The target is Replication factor A protein 3, from Pezizomycotina.

Target sequence: MADQTPRINAPLLEQFTHQTVRILGKVTQLRGEQATIDASGNINLHLNRDSHLTLNNAVEVIGKVNQDLSVRVLSSTDFGSNIDFTAADAVVDVTHRYKEIFYGED

Starting minibinder: DSILDELLEDLKKADSLPKELLDAIEKIKKEGSSEKIRREIRKDLSKGKGAVYIDFIEDIIDWLKRR

Modelled complex:
Amino acid sequence: MADQTPRINAPLLEQFTHQTVRILGKVTQLRGEQATIDASGNINLHLNRDSHLTLNNAVEVIGKVNQDLSVRVLSSTDFGSNIDFTAADAVVDVTHRYKEIFYGED
Amino acid sequence: DSILDELLEDLKKADSLPKELLDAIEKIKKEGSSEKIRREIRKDLSKGKGAVYIDFIEDIIDWLKRR
Repeated sequence: MADQTPRINAPLLEQFTHQTVRILGKVTQLRGEQATIDASGNINLHLNRDSHLTLNNAVEVIGKVNQDLSVRVLSSTDFGSNIDFTAADAVVDVTHRYKEIFYGED
Repeated sequence: DSILDELLEDLKKADSLPKELLDAIEKIKKEGSSEKIRREIRKDLSKGKGAVYIDFIEDIIDWLKRR
């Protein structure tokens, strides 16, 4: 079974501590090596030097969820300002409803 | 396949999904999951709001290929 990087949003953070996840959210704060994204809730990010986030843009991060529910960013991809986050939440929900497809569970 | 049909119907209920994403799933249903179809869908999605969903679509294609 292939290990997959689960797609989550803020309500799911507690279930995925210590795991590497994929989160699509809107950048709402940028301060040095820290950022906040909104993905149906605020998520604090610890950035690395290669992270290039843009305030008010959608960003998809791959990162590890810390025990305090912040996320240490491993990589990020900017998707601009035209993302519908209601649609993004629907996609997250579908991946966890169809785990056979996305995570190899029955 | 009934699982893919159920997934498509669940996505349509959201009302806010980009047409390109729904079209990609319909294309997979109609034309299959070949590498040619994967490349065409990636090209179509890369040009618009659907780019963020490329990996989501490719997960579906990969599942169809392994079952």

Every structure and binding outcome here is a computed prediction, and nothing is measured.

We begin with three changes to the binder: L11K, V52I and I60V. In its first helix, L11 rests against the target's V94; in a loop, V52 meets the target's L24, F79 and I83; and in its fourth helix, I60 lies on the target's F102. The predicted outcome is a large loss of binding. No reliable complex emerges. A charge in place of hydrophobic L11 is a plausible cause, but we can't separate the three.

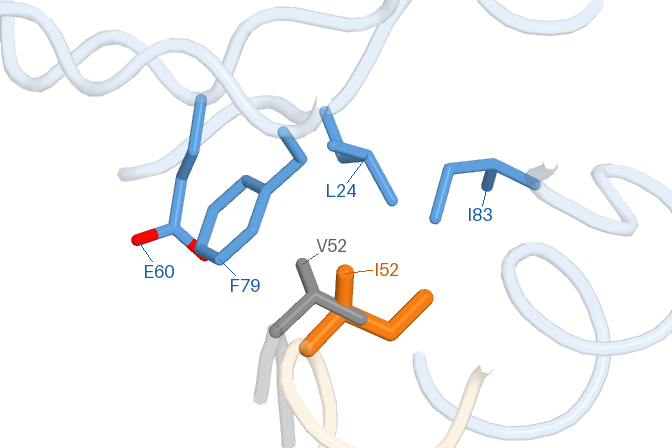
V52I near the target's L24, E60, F79 and I83, with the old side chain gray, the new one orange and target residues blue. The close-ups each come from a single predicted structure, whose polar contacts are dashed; the text goes by what most predictions agree on, which may be fewer bonds.

Next, V52I comes with I3L and L7K. In the first helix, I3 touches the target's Y98 and I101, while L7 touches V94, Y98 and F102 and makes a backbone hydrogen bond to Y98. This combination makes predicted binding weaker. L3 has no lasting contact, I52 loses L24, and K7 trades its packing for a salt bridge to the target's E100. The binder's L11 and L17 gain contacts while its E6 and D10 lose some, suggesting that the helix shifts.

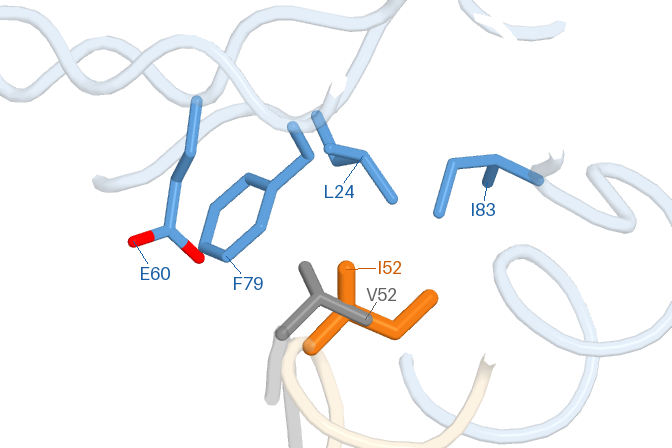
V52I beside the target's L24, E60, F79 and I83.

Now take E6S. The binder's E6 lies against the target's Y98 and shares a backbone hydrogen bond with it. Honestly, this mutant looks like a wash in the prediction. Serine keeps both interactions, so the long acidic side chain seems dispensable.

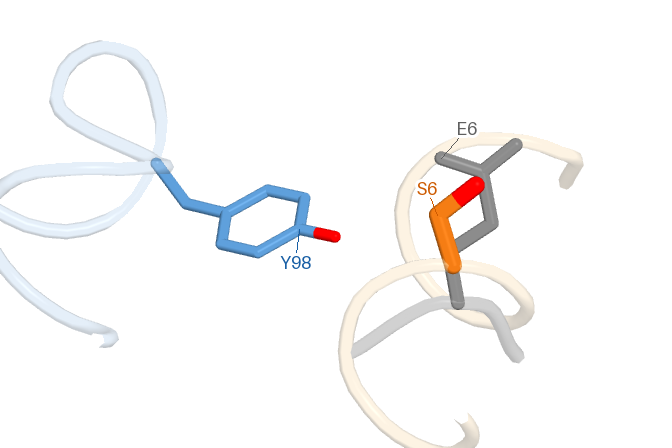
E6S and the target's Y98.

Then we have L11I, Y53I and R66Y. L11 touches the target's V94, the loop residue Y53 touches V91, and R66, in the fourth helix, only grazes E100 and I101. This form of the binder is predicted to grip the target far less tightly. Its placement is too uncertain to read contacts from. Losing the ring at 53 or reshaping position 11 could be responsible.

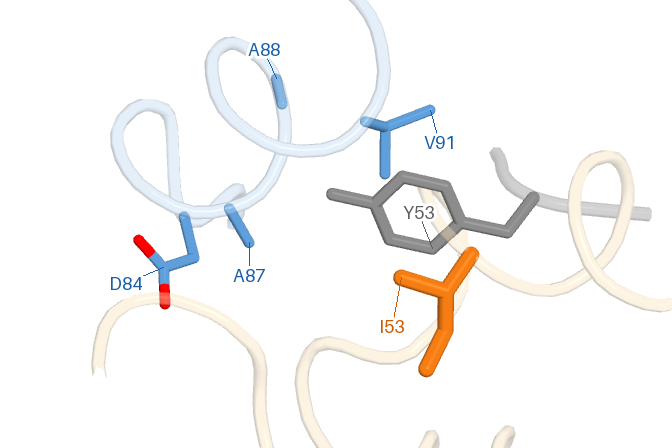
Y53I with the target's D84, A87, A88 and V91.

K49P alters a binder loop where the lysine leans on the target's N82. If I had to sum up the prediction in a word, it'd be neutral. Proline touches N82 too, so this contact apparently needs no positive charge.

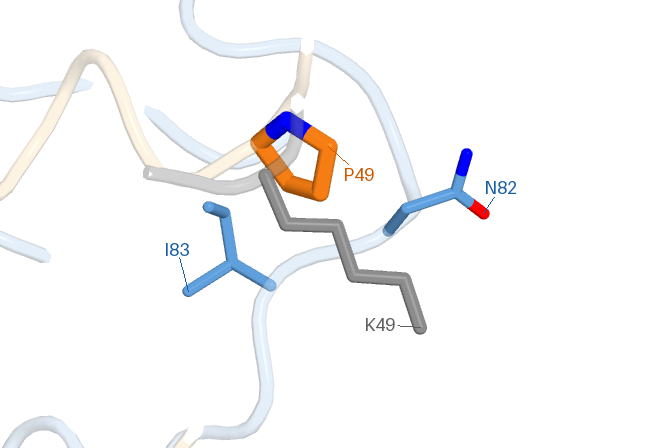
K49P near the target's N82 and I83.

L21Q takes us to the binder's second helix, where L21 just brushes the target's V91. The computed outcome is a loss of binding. Glutamine makes no sustained contact, and the binder's W63 loses the target's E100. So little direct contact hardly explains the drop; perhaps a hydrophobic residue here supports the binder's own fold.

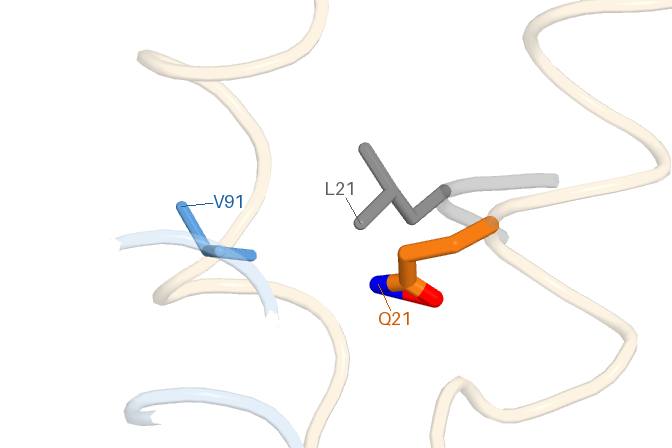
L21Q and the target's V91.

Consider S16N, in the loop after the first helix. The serine is barely within reach of the target's D84, T86 and A87. This change makes predicted binding stronger. Asparagine settles against D84 and hydrogen bonds to it, probably because its amide extends a donor farther than serine can. We carry S16N forward as the current lead.

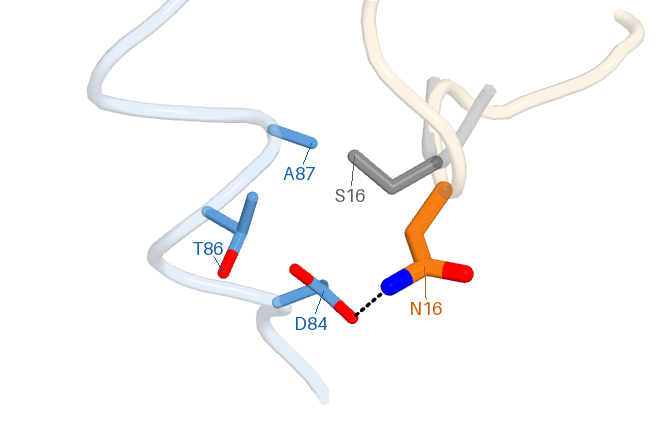
S16N beside the target's D84, T86 and A87.

On that background comes W63F. The tryptophan, in the fourth helix, covers the target's E100 and I101. Honestly, the modelled mutant looks no better and no worse. Phenylalanine keeps both contacts, suggesting that a single aromatic ring is enough. The current lead retains W63.

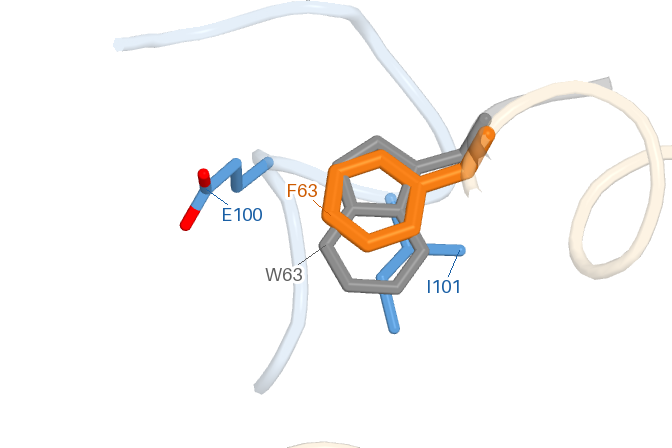
W63F with the target's E100 and I101.

L21F revisits the leucine at the fringe of the target's V91. This form is expected to grip the target about as tightly. The ring now sits on V91, but the binder's L11 gives up the contact it has there in the current lead. That looks like an even trade, and fits the idea that position 21 prefers something hydrophobic.

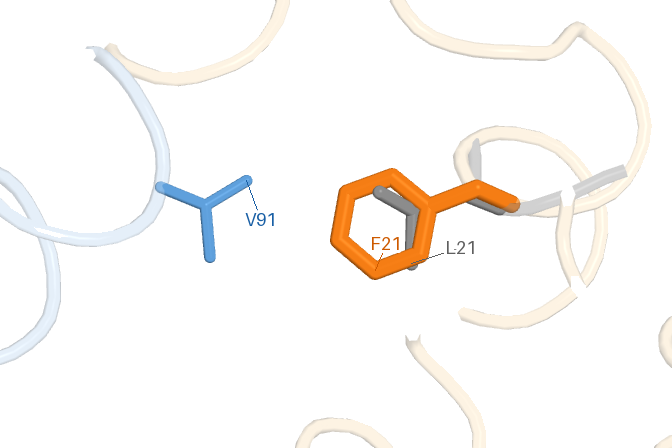
L21F and the target's V91.

N16A replaces the asparagine that touches and hydrogen bonds to the target's D84. In a word, the prediction is worse. Alanine touches the target's T86 instead, and the binder's L11 slips off V91. A methyl group can't donate a hydrogen bond, which supports the D84 bond as the source of asparagine's advantage.

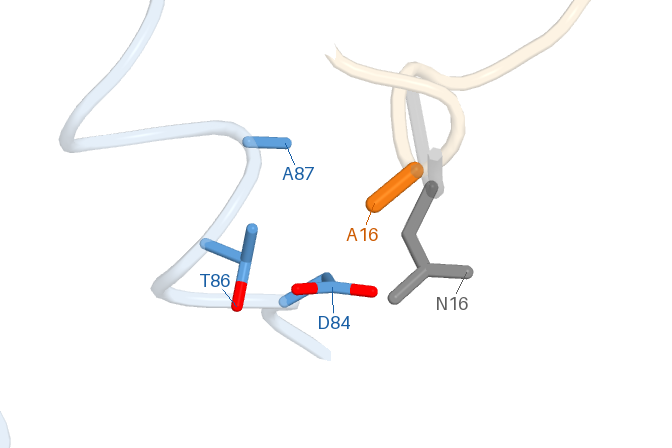
N16A near the target's D84, T86 and A87.

With W63V, we return to the ring over the target's E100 and I101. The predicted outcome is a large loss of binding. Valine reaches I101 and F102 but not E100, and the binder's F56 leaves the target's V94 and picks up R7. Since phenylalanine is tolerated, I infer that this spot needs a broad side chain; valine's poor fit to helices may add to the cost.

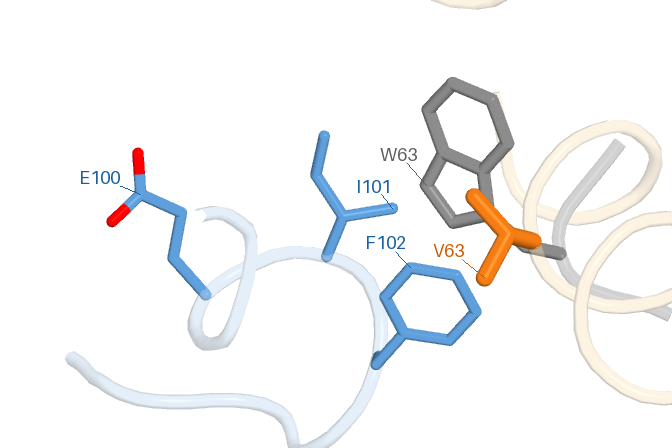
W63V beside the target's E100, I101 and F102.

Next is R66F. In the current lead, this arginine rests on the target's M1. The change makes essentially no difference to computed binding. Phenylalanine finds no regular partner, so the M1 contact probably counts for little.

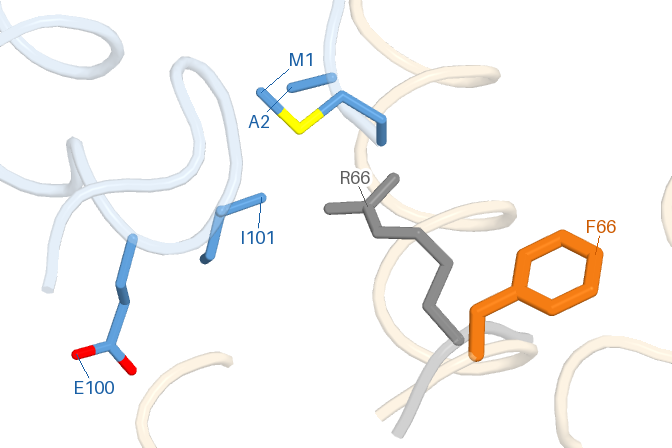
R66F with the target's M1, A2, E100 and I101.

Now R66F is combined with Y53V and W63N. Besides R66 on the target's M1, that involves W63 on E100 and I101, and Y53, which touches V91 and, in the current lead, hydrogen bonds to the backbone of A88. Honestly, this mutant looks like a big step backward in the prediction. It has no dependable binding position. R66F is neutral alone, so suspicion falls on removing the two aromatic rings, though we can't divide the blame.

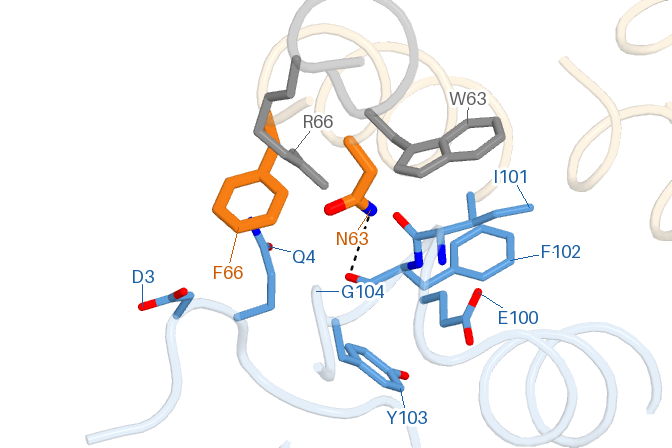
W63N and R66F near the target's D3, Q4 and E100 through G104.

Here are E6M, V52F and F56Y together. E6 contacts the target's Y98, and V52 its L24, F79 and I83. F56, in the fourth helix, nestles among the target's V91, V94, T95 and F102. This form is predicted to grip less tightly. M6 keeps the Y98 interactions, F52 exchanges I83 for A88, and Y56 exchanges V94 for R7. The binder's L7 also loses V94. Extra bulk at 52 or the hydroxyl at 56 may disturb the hydrophobic fit.

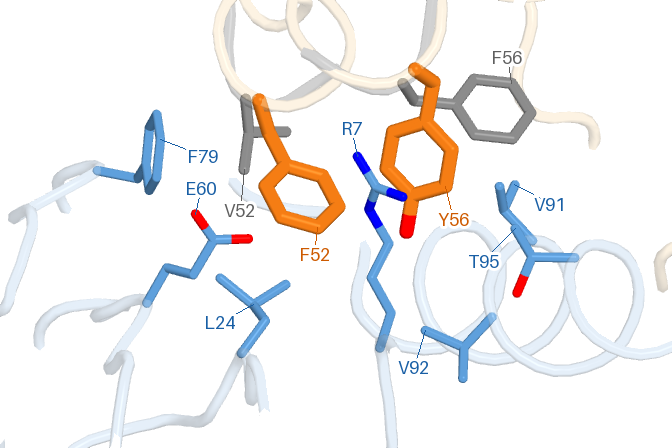
F56Y and V52F among the target's R7, L24, E60, F79, V91, V92 and T95.

L17M changes the loop residue next to N16, a leucine that touches the target's A87. My one word for this prediction is better. Methionine keeps A87 and adds V91, likely because its longer, flexible chain reaches farther along the target's helix. L17M joins S16N in the current lead.

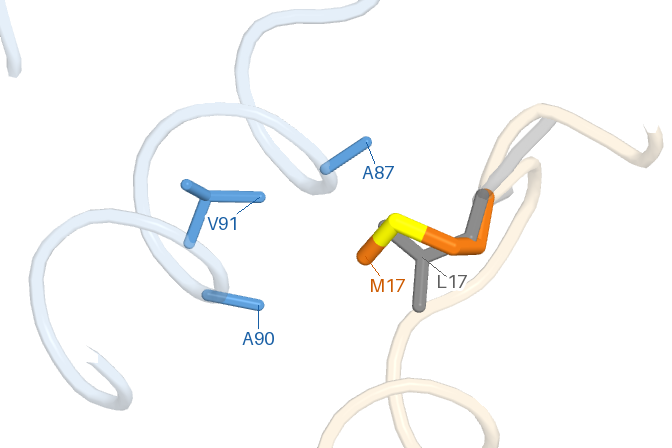
L17M beside the target's A87, A90 and V91.

We move to D10N, N16Q and I60E. In the first helix, D10 lies against the target's R97, forms a salt bridge with it and hydrogen bonds to Y98. N16 bonds to the target's D84, and I60 touches F102. The computed outcome is a severe loss of binding. No trustworthy arrangement appears. Neutralizing the salt bridge, lengthening the amide or putting a charge against F102 could each contribute.

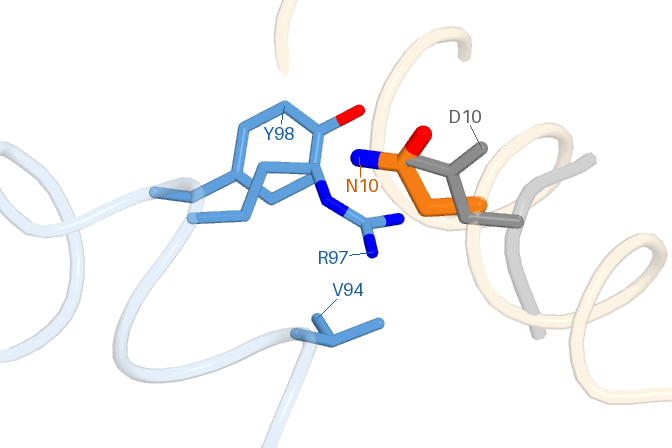
D10N, overlaid on the earlier design's pose, with the target's V94, R97 and Y98.

Y53D replaces the tyrosine that touches the target's V91 and bonds to the A88 backbone. This makes predicted binding much weaker. The binder no longer has a convincing placement, and here one change is responsible. Aspartate is short and charged, presumably unable to cover V91 or donate that hydrogen bond. The ring's loss may likewise have hurt the mutants with isoleucine or valine here.

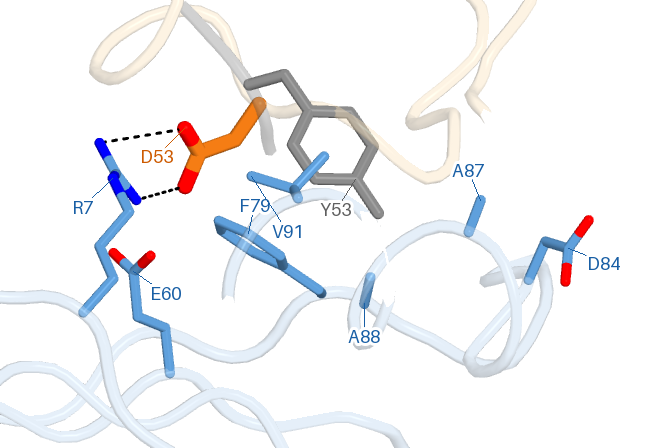
Y53D among the target's R7, E60, F79, D84, A87, A88 and V91.

Now take D1S, V52P and D59E. D1, at the binder's tip, has no persistent target contact. V52 touches the target's L24, F79 and I83, while D59, in the fourth helix, forms a salt bridge with R7 and touches F102. Honestly, the modelled mutant looks like an improvement. S1 remains free, and P52 and E59 keep their predecessors' partners, but the binder's A51 gains the target's F79 and its Y53 gains L24. Proline may set the loop in a closer-fitting shape, although no change is tested alone. All three enter the current lead.

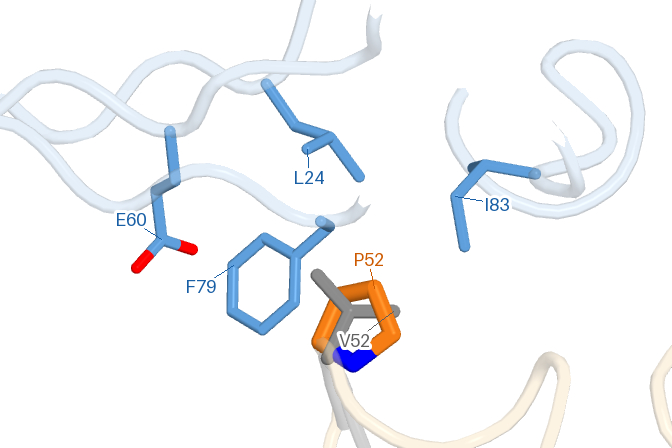
V52P with the target's L24, E60, F79 and I83.

K49R swaps the lysine on the target's N82 for another long, basic residue. This form is predicted to grip about as tightly. Arginine keeps the contact, as proline does, so the position appears permissive. The current lead keeps K49.

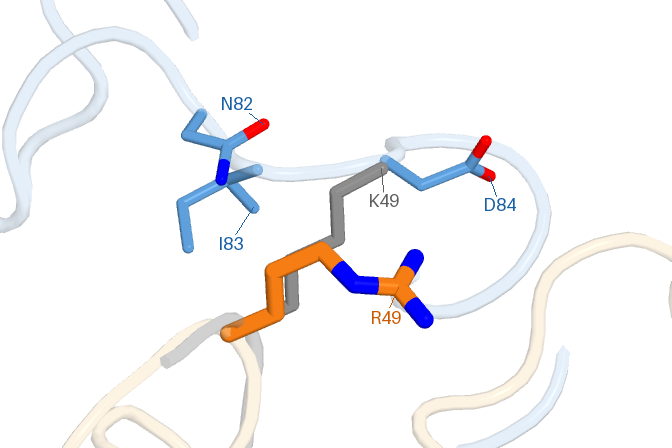
K49R near the target's N82, I83 and D84.

The best design overall therefore carries D1S, S16N, L17M, V52P and D59E. It is predicted to bind far better than the starting binder, with a confidently modelled interface.

Final sequence: SSILDELLEDLKKADNMPKELLDAIEKIKKEGSSEKIRREIRKDLSKGKGAPYIDFIEEIIDWLKRR

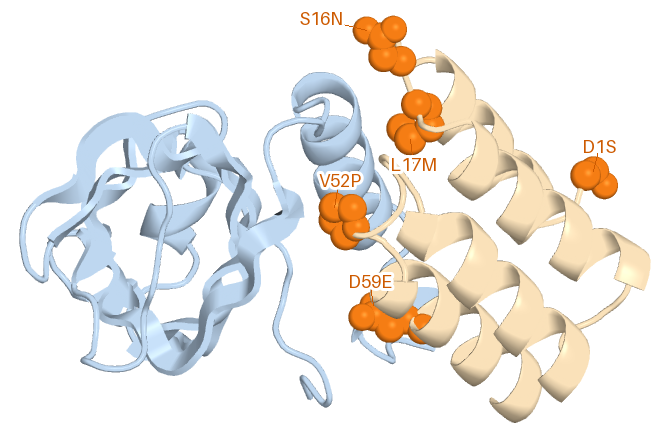
The final complex, with the target pale blue, the binder pale orange and side chains that differ from the start as orange spheres.

So what does this target want? The predictions favor hydrophobic cover over its V91, V94, Y98, I101 and F102, supplied by the binder's I3, L7, L11, F56 and I60, with methionine at 17 bridging A87 and V91. They favor tyrosine at 53, reaching the target's L24, V91 and A88 backbone, and an aromatic ring at 63 against I101. At 52, compact proline or valine suits the target's L24, F79 and I83, and position 21 does best when hydrophobic.

Around that core, the best-supported polar choice is asparagine at 16, bonding to the target's D84. The best design also keeps acids at 10, 55 and 59, paired with the target's R97, R22 and R7, though their separate contributions are untested. Binder positions 6, 49 and 66 seem to offer some freedom.

The predictions argue most directly against aspartate at 53, valine at 63, glutamine at 21 and alanine at 16. With less certainty, because these appear only in combinations, they also discourage charges at 7, 11 or 60, larger residues at 52 and tyrosine at 56.